Scientist: The target is the cell division protein ZapA from Clostridia: MKNRIKISVDGKSFTLVGEETEAHMQAVAAYIHKKIGEIRTNAAAVKLDTSLAYVLAALNVADDYFKEKDKNAELEGRNLGLRARLEELTSQLDKTKAELDEAKAELVELTDDQWQETAGQLVLNQKEETVSRGDEEDQKLPPGDLKVADLNSTDSNAMSLKGGQTGKNAAKKSKKDKYRRR

The starting design is a 64-residue minibinder: SLKEELEALMEEGREAEKNGEDVTDTLRDALDTFLEVMMSGEYSEEENEKIFREFIKFIKFLLQ

The predicted pose of the binder on its target:
């Protein structure tokens, strides 16, 4: 209740008091002025008085409102569908990442078992040349640098997309202005 | 009914427009009847919205 804003509509001056900005109220005045002008220009009726022109303009403004209401409902439906799809894809990504991590861990275990078996077999073969067998202290795994590093090198690149896809970007597309037509 | 009266006036206006006749009196009568329909309380909000949308189509046809 602060702003006293003078507008002009159809050649008439009005003072409005409210909390809306001057830019907003001037836009409203221009919109109504245009609607009245369209009625006066398009009507072939000889006796289109001011009262009739204003009612017809008000009806056209109301029609614009209902059309925007319908469009807003459609956009809300699309927004909900997109958000549901995003959640589904995010869940699929998390599941795929978990499956990948599990497969990496199994591969590491299988590779380590192969190293232990290979090392044990080599020692056993050497022991058979010299006689004895009972060589379990040679169970140390040869370290395979190349196995673990290769599997991990891509994690940060592909699997950290959740932060960039959250609602912050979606919220940026939501309503900025309450009078915006759609 | 008021709704039937409105529909008859709108049809009359459409025919007058097609024939190149003056539609001023029919438009005023249709507008008065439309406002009476909206203010009557006889129709639901959903019915009033439907009637309003039809009336707007009529207005736009006359004022092309």
């Amino acid at each position: 209740m602060k702003n006293r804003i003078k507008i002009s509509v159809d050649g008439k001056s009005f003072t409005l008091v409210g909390e809306e900005t001057e830019a907003h109220m001037q836009a409203v005045a221009a919109y109504i002025h245009k609607k009245i002008g369209e009625i006066r220009t398009n009507a072939a009726a000889v006796k289109l008085d001011t009262s009739l022109a204003y009612v017809l303009a008000a009806l056209n403004v109301a029609d614009d409102y209902f059309k925007e209401k319908d469009k807003n409902a459609e956009l809300e439906g699309r927004n909900l569908g997109l958000r549901a799809r995003l959640e589904e894809l995010t869940s699929q990504l998390d599941k795929t990442k978990a499956e990948l991590d599990e497969a990496k861990a199994e591969l590491v275990e299988l590779t380590d078992d192969q190293w232990q078996e290979t090392a044990g077999q080599l020692v056993l073969n050497q022991k058979e040349e010299t006689v004895s067998r009972g060589d379990e202290e040679d169970q140390k795994l040869p370290p395979g640098d190349l196995k673990v590093a290769d599997l991990n090198s891509t994690d940060s690149n592909a699997m950290s997309l959740k932060g960039g896809q959250t609602g912050k970007n979606a919220a940026k597309k939501s309503k900025k202005d309450k009078y915006r037509r759609r | 009914s008021l709704k039937e009266e409105l529909e008859a006036l709108m049809e009359e206006g459409r025919e007058a427009e097609k024939n190149g006749e003056d539609v001023t009196d029919t438009l005023r009568d249709a507008l008065d009847t439309f406002l009476e329909v909206m203010m009557s309380g006889e129709y639901s909000e959903e019915e009033n919205e439907k009637i309003f949308r039809e009336f707007i189509k009529f207005i736009k046809f006359l004022l092309q």

Where do they meet?

Colleague: Binder helices 2 and 3 lie against a largely helical site. ZapA offers a hydrophobic stretch of L52, V55, L56 and L59, with a loop carrying K47 and D49 at one end, and D63, F66 and D70 at the other. All structures here, and all verdicts on binding, are computed rather than measured. Each round alters the best binder so far, the parent, and is compared with it.

Scientist: True or false: R53D is predicted to favor binding.

Colleague: False; it is predicted to disfavor binding. Binder R53, on helix 3, forms a salt bridge with target D70, and the variant has no reliable placement. Aspartate probably turns that attraction into repulsion. R53 stays.

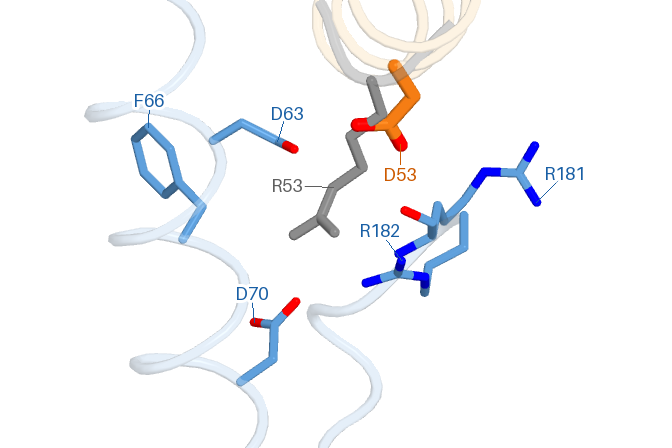
R53D near target D63, F66 and D70, with the old side chain gray, the new one orange and target residues blue. Only one of the repeated predictions is pictured each time, with dashes for its possible hydrogen bonds; the discussion ignores those that don't recur across predictions.

Scientist: Does the R28E variant bind less or more avidly in the predictions?

Colleague: Less avidly, as modelled. Binder R28, on helix 2, pairs with target D49, hydrogen-bonds to the backbone of target K47 and rests on target L52. With glutamate the docking is uncertain, plausibly because a shorter, negative side chain now faces an aspartate. The parent stands.

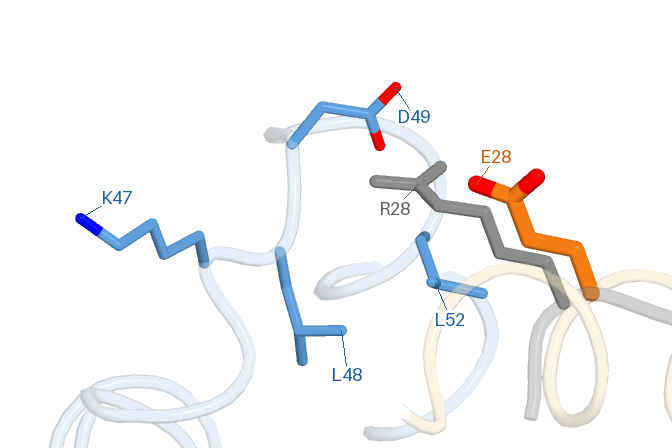
R28E beside target K47, L48, D49 and L52.

Scientist: What would you expect from E17A?

Colleague: Expect stronger binding, probably. Position 17, on binder helix 1, has no lasting contact with ZapA as either residue. Elsewhere, binder V23 gains a backbone-to-backbone hydrogen bond with target A45. The binder's loop may settle differently, though the contacts do not show how. E17A is carried forward.

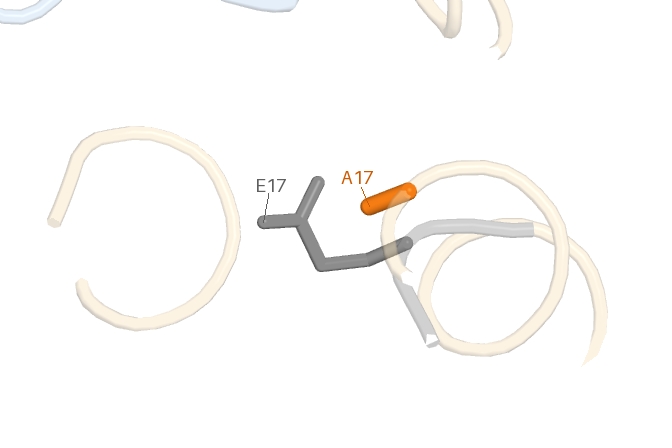
E17A, with no target residue near enough to draw.

Scientist: Is predicted binding impaired by L63F?

Colleague: Not at all; it's predicted to be enhanced. In the parent, L63 on helix 3 touches target I39, N42 and V46. Phenylalanine keeps those, adds target A43, L48 and L56, and makes a backbone hydrogen bond to N42. The larger ring seems to fill a mostly hydrophobic pocket better. Binder I59 also reaches target L59, while binder F52 leaves target F66. L63F joins the parent.

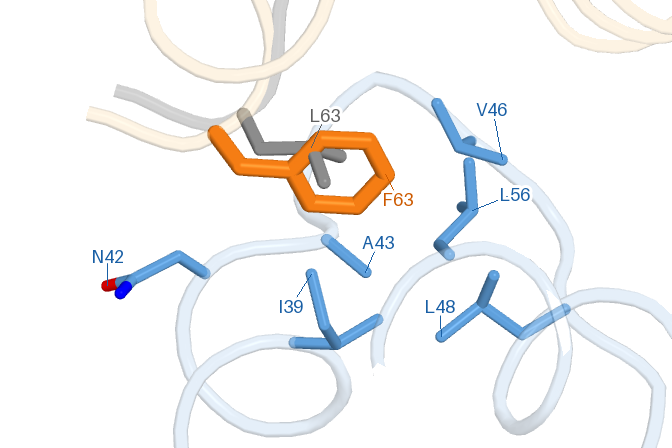
L63F among target I39, N42, A43, V46, L48 and L56.

Scientist: True or false: K50E should favor binding.

Colleague: False; computed binding is about the same. Neither residue at this helix 3 position steadily engages ZapA. Binder E49 is no longer near the like charge of target D70, but that brings no evident benefit. The parent keeps K50.

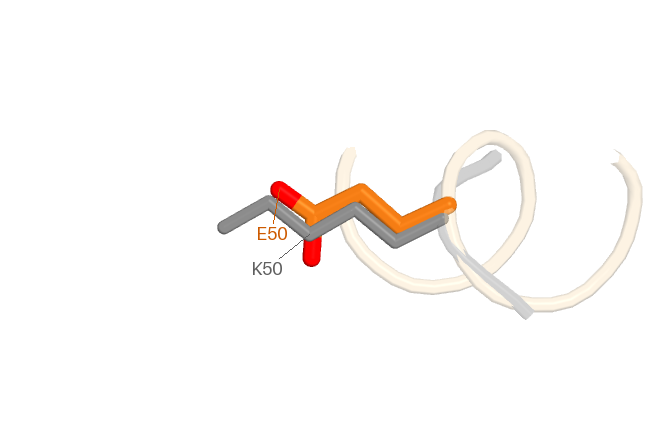
K50E, with no target residue within drawing range.

Scientist: Would T24W/L31M/R53V bind less or more avidly?

Colleague: Far less avidly, by prediction. In the parent, T24 lies against target K47 and hydrogen-bonds to its backbone, L31 sits on target V55, and R53 pairs with target D70. The variant cannot be placed with confidence. Valine cannot make the salt bridge and tryptophan may crowd the target loop, but their shares cannot be separated from that of L31M. None is kept.

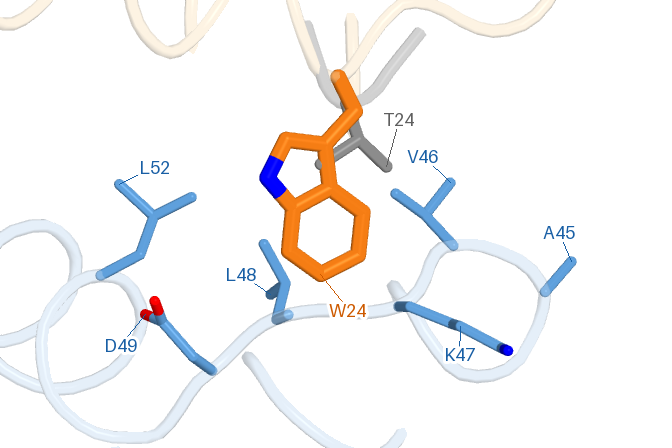
T24W beside target A45, V46, K47, L48, D49 and L52.

Scientist: What should happen with L27I?

Colleague: Expect much weaker binding. Both isomers, on binder helix 2, contact target V46. Binder T24 gains contact with V46 too, while binder I59 loses target L59. Isoleucine branches closer to the backbone and may disturb helix packing, but these small shifts hardly explain so large a drop. L27 remains.

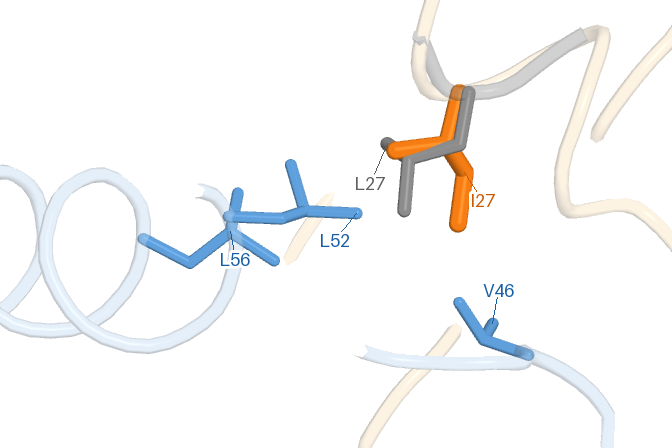
L27I near target V46, L52 and L56.

Scientist: Does E21S/I56V/F63A impair binding?

Colleague: Yes, severely, in the prediction. Binder loop residue 21 only grazes target A45 either way. Binder V56 keeps target D63 but lacks isoleucine's contact with target L59, and binder A63 retains only target N42 from the ring's pocket. Binder F52 picks up target L59 and F66, evidently too little to compensate. The emptied pocket is a likely cause, though not isolated here. The parent is unchanged.

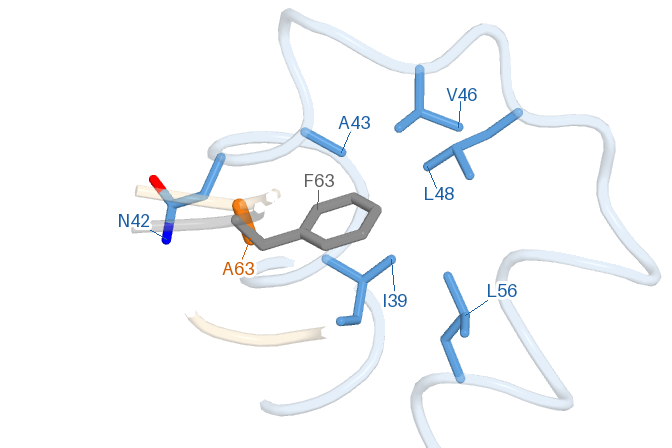
F63A among target I39, N42, A43, V46, L48 and L56.

Scientist: True or false: F52L would favor binding.

Colleague: False; it is predicted to disfavor binding strongly. Binder F52, on helix 3, lies over target A62 and D63, whereas leucine contacts target F66. Binder E49 also meets F66, but binder I56 and I59 both lose target L59. The ring may help seat this helix along the hydrophobic stretch. F52 is retained.

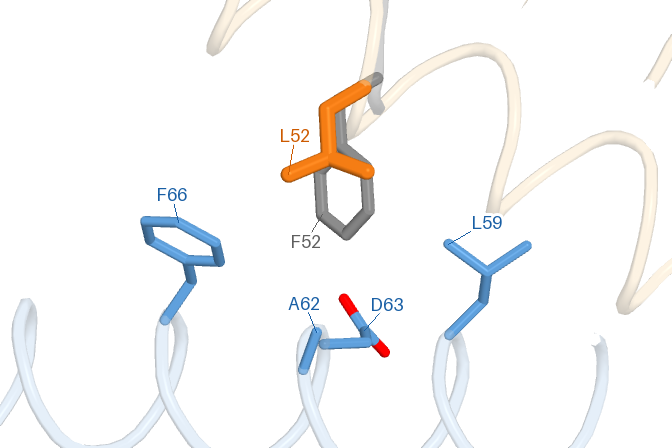
F52L beside target L59, A62, D63 and F66.

Scientist: Is F52R/K60R/F63N a less or more avid binder?

Colleague: Far less avid, as computed. The parent's F52 covers target A62 and D63, its F63 fills the pocket, and its K60 just brushes target N60, D63 and K67. No trustworthy arrangement emerges for the variant. Replacing both rings with polar groups probably removes important packing, although no single substitution can be blamed. All are discarded.

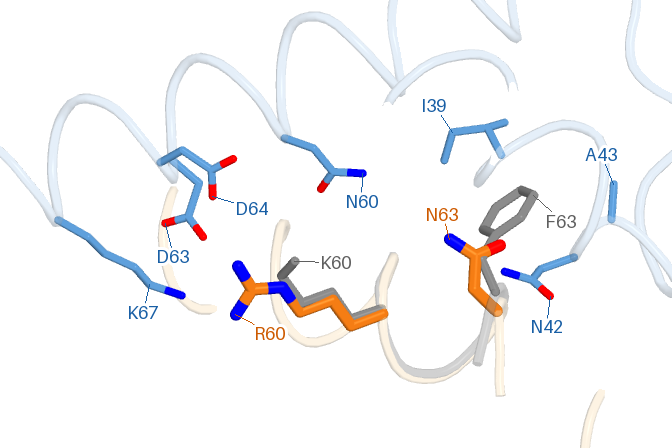
F63N and K60R, overlaid on the earlier design's pose, near target I39, N42, A43, N60, D63 and K67.

Scientist: What would you expect if K18R/E49M/I56V were applied?

Colleague: Expect tighter binding, most likely. Binder position 18, on helix 1, makes no steady target contact before or after. Binder E49 sits near the like charge of target D70, whereas methionine settles against target F66. Binder V56 keeps target D63 and gives up target L59. Trading repulsion for hydrophobic contact is a plausible explanation, but the gain belongs to the set. All three enter the parent.

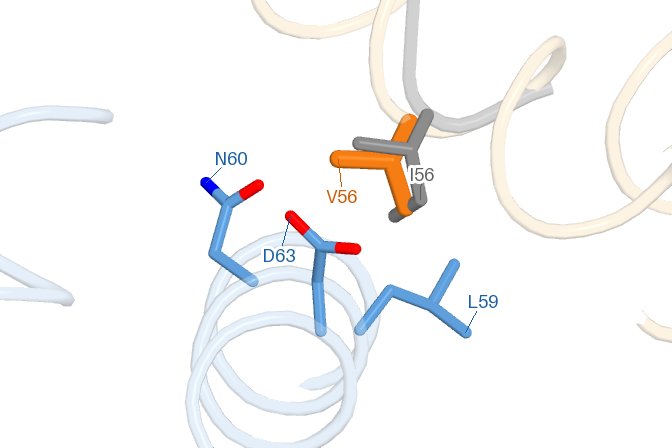
I56V beside target L59, N60 and D63.

Scientist: Is binding impaired by E21A?

Colleague: No, it's predicted to be preserved. Glutamate and alanine alike only skim target A45 from the binder's loop, so this side chain seems to contribute little. The parent keeps E21.

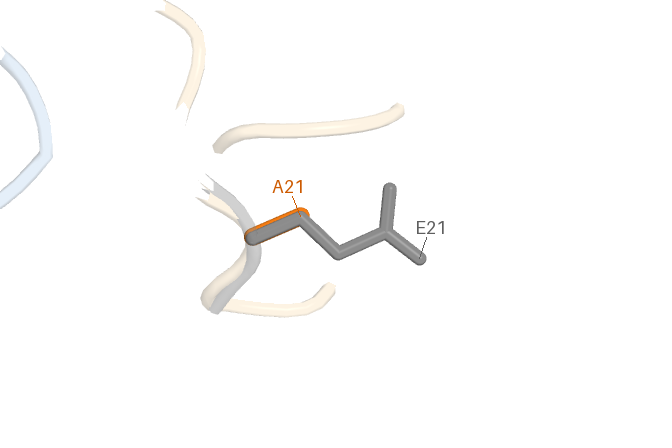
E21A, with no target residue close enough to appear.

Scientist: True or false: on the present parent, F52L would favor binding.

Colleague: False; modelled binding is weaker. Leucine again exchanges target A62 and D63 for target F66. This time binder V56 gains target L59, and the penalty is plain rather than large. Both backgrounds suggest that the broad ring suits this surface better, and F52 stays.

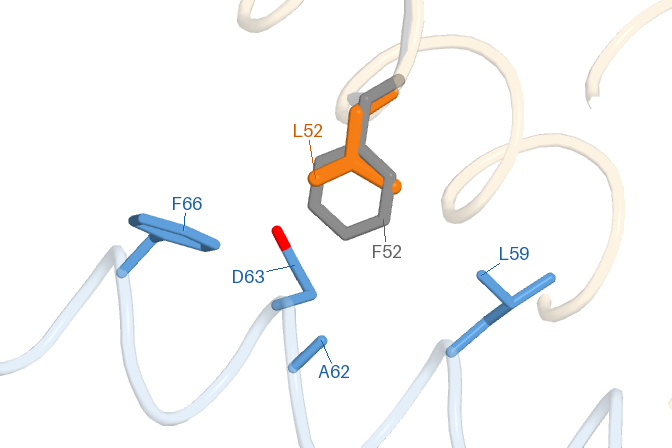
F52L near target L59, A62, D63 and F66.

Scientist: Would the L31A variant bind less or more avidly?

Colleague: Much less avidly, the prediction says. Binder L31, on helix 2, rests against target V55, while alanine scarcely reaches target L52. Binder V23 also loses its hydrogen bond and packing with target A45, and binder T24 its packing with target K47. Leucine's bulk may hold the helix where those loop contacts can form. L31 is kept.

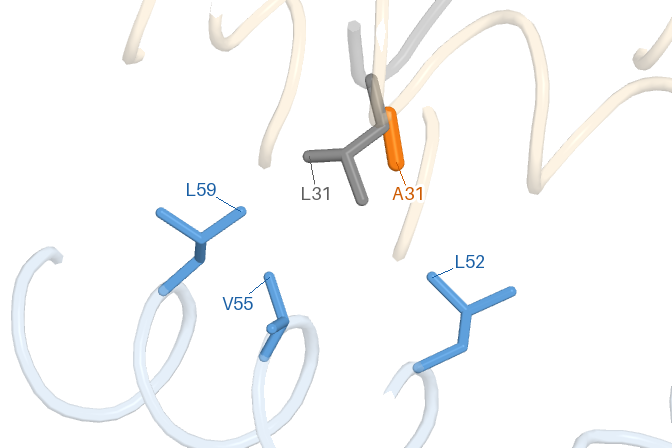
L31A beside target L52, V55 and L59.

Scientist: What do you expect of L62Y?

Colleague: Expect far weaker binding. Either residue on binder helix 3 makes only glancing contact with target N42, so the local contacts do not explain it. As with L31A, binder V23 lets go of target A45 and binder T24 stops packing against target K47. The bulkier tyrosine may shift the binder's own helices. The parent holds.

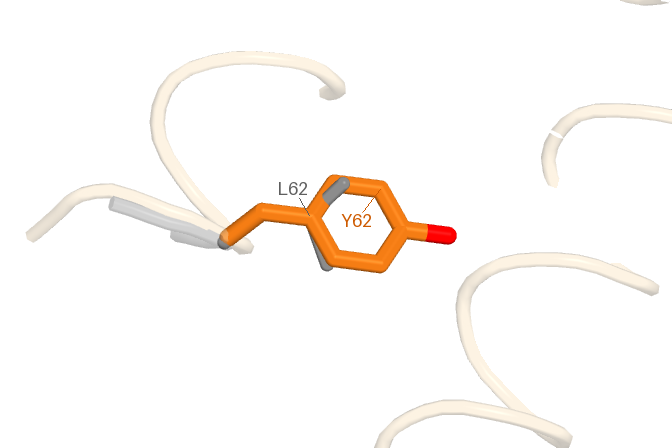
L62Y, with no target residue near enough to show.

Scientist: Is binding impaired by V23Q/F55D/F63T?

Colleague: Yes, greatly, as modelled. In the parent, V23 holds target A45, F55 lies on target L59, and F63 occupies the pocket. The variant finds no dependable binding position. Aspartate would bring charge against a hydrophobic surface and threonine would underfill the pocket, but these are inferences, and V23Q may contribute too. None is adopted.

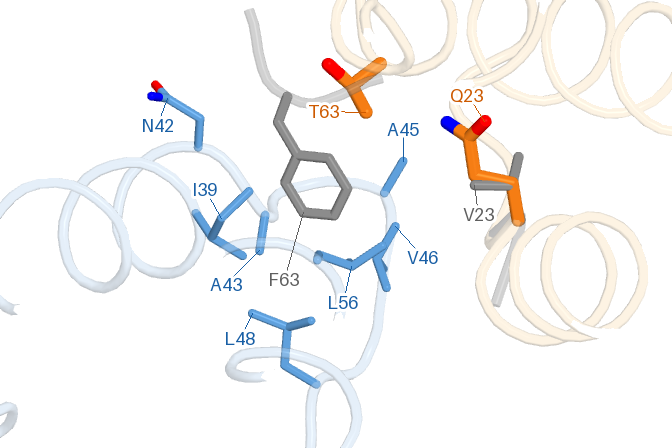
F63T and V23Q, overlaid on the earlier design's pose, near target I39, N42, A43, A45, V46, L48 and L56.

Scientist: True or false: D22S/R53K/F63L would favor binding.

Colleague: False; predicted binding falls sharply. In the binder's loop, S22 loses aspartate's faint touch on target A45 and K47. Binder K53 preserves the salt bridge to target D70, while binder L63 reaches only target I39 and A43. Binder V23 leaves target A45 for V46, and binder T24 moves its hydrogen bond from the backbone of target K47 to that of V46. Poorer pocket filling and a shifted loop may both matter, though the substitutions are not separated. The parent is retained.

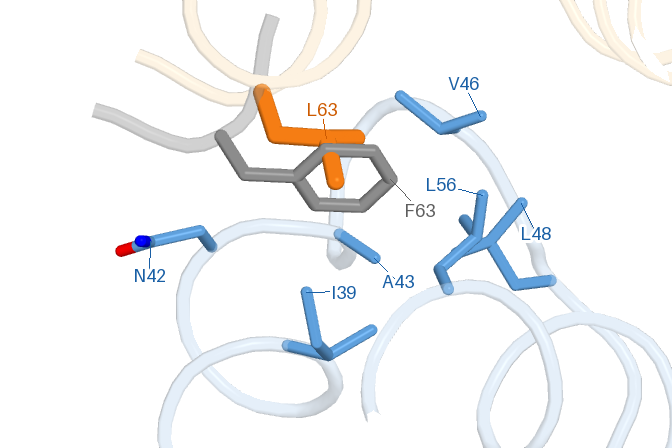
F63L among target I39, N42, A43, V46, L48 and L56.

Scientist: Which design comes out best overall?

Colleague: The one carrying E17A/K18R/E49M/I56V/L63F. It is predicted to bind far better than the start, and its interface is modelled with confidence. Its sequence is: SLKEELEALMEEGREAARNGEDVTDTLRDALDTFLEVMMSGEYSEEENMKIFREFVKFIKFLFQ

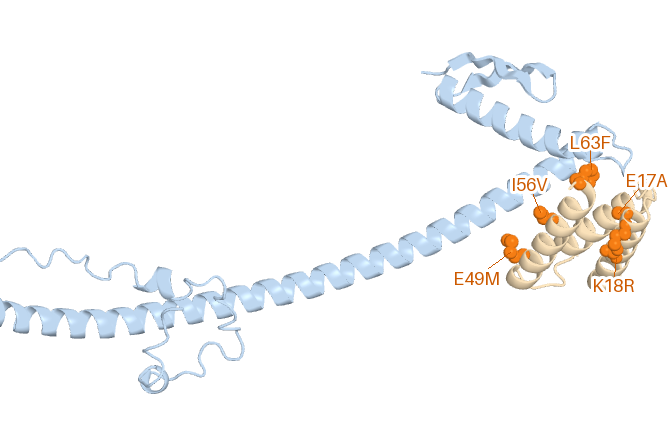
The whole final complex, with the target pale blue, the binder pale orange and side chains that differ from the start as orange spheres.

Scientist: So what does ZapA want from a binder?

Colleague: The predictions favor a hydrophobic face with positive charge at either end. Binder position 63 prefers a large aromatic ring for the pocket of target I39, N42, A43, V46, L48 and L56, and position 52 prefers phenylalanine to leucine over target A62 and D63. On helix 2, leucine is favored at 27, against target V46 and L56, and at 31, against target V55. Binder F34, F55 and I59 cover target L59, though none is varied alone.

For charge, they favor binder R28 opposite target D49 and binder R53 opposite target D70. Hydrophobic M49 against target F66 is favored as part of a combined change. Binder V23 and T24 hydrogen-bond to the target backbone at A45 and K47, and several much poorer variants loosen that grip.

The predictions argue against acids at binder 28 or 53, smaller or polar replacements for the interface rings, trimming L31, and even the conservative L27I. Binder positions with little target contact need individual attention: E21A and K50E are neutral in the models and E17A helps, while tyrosine at 62 is best avoided.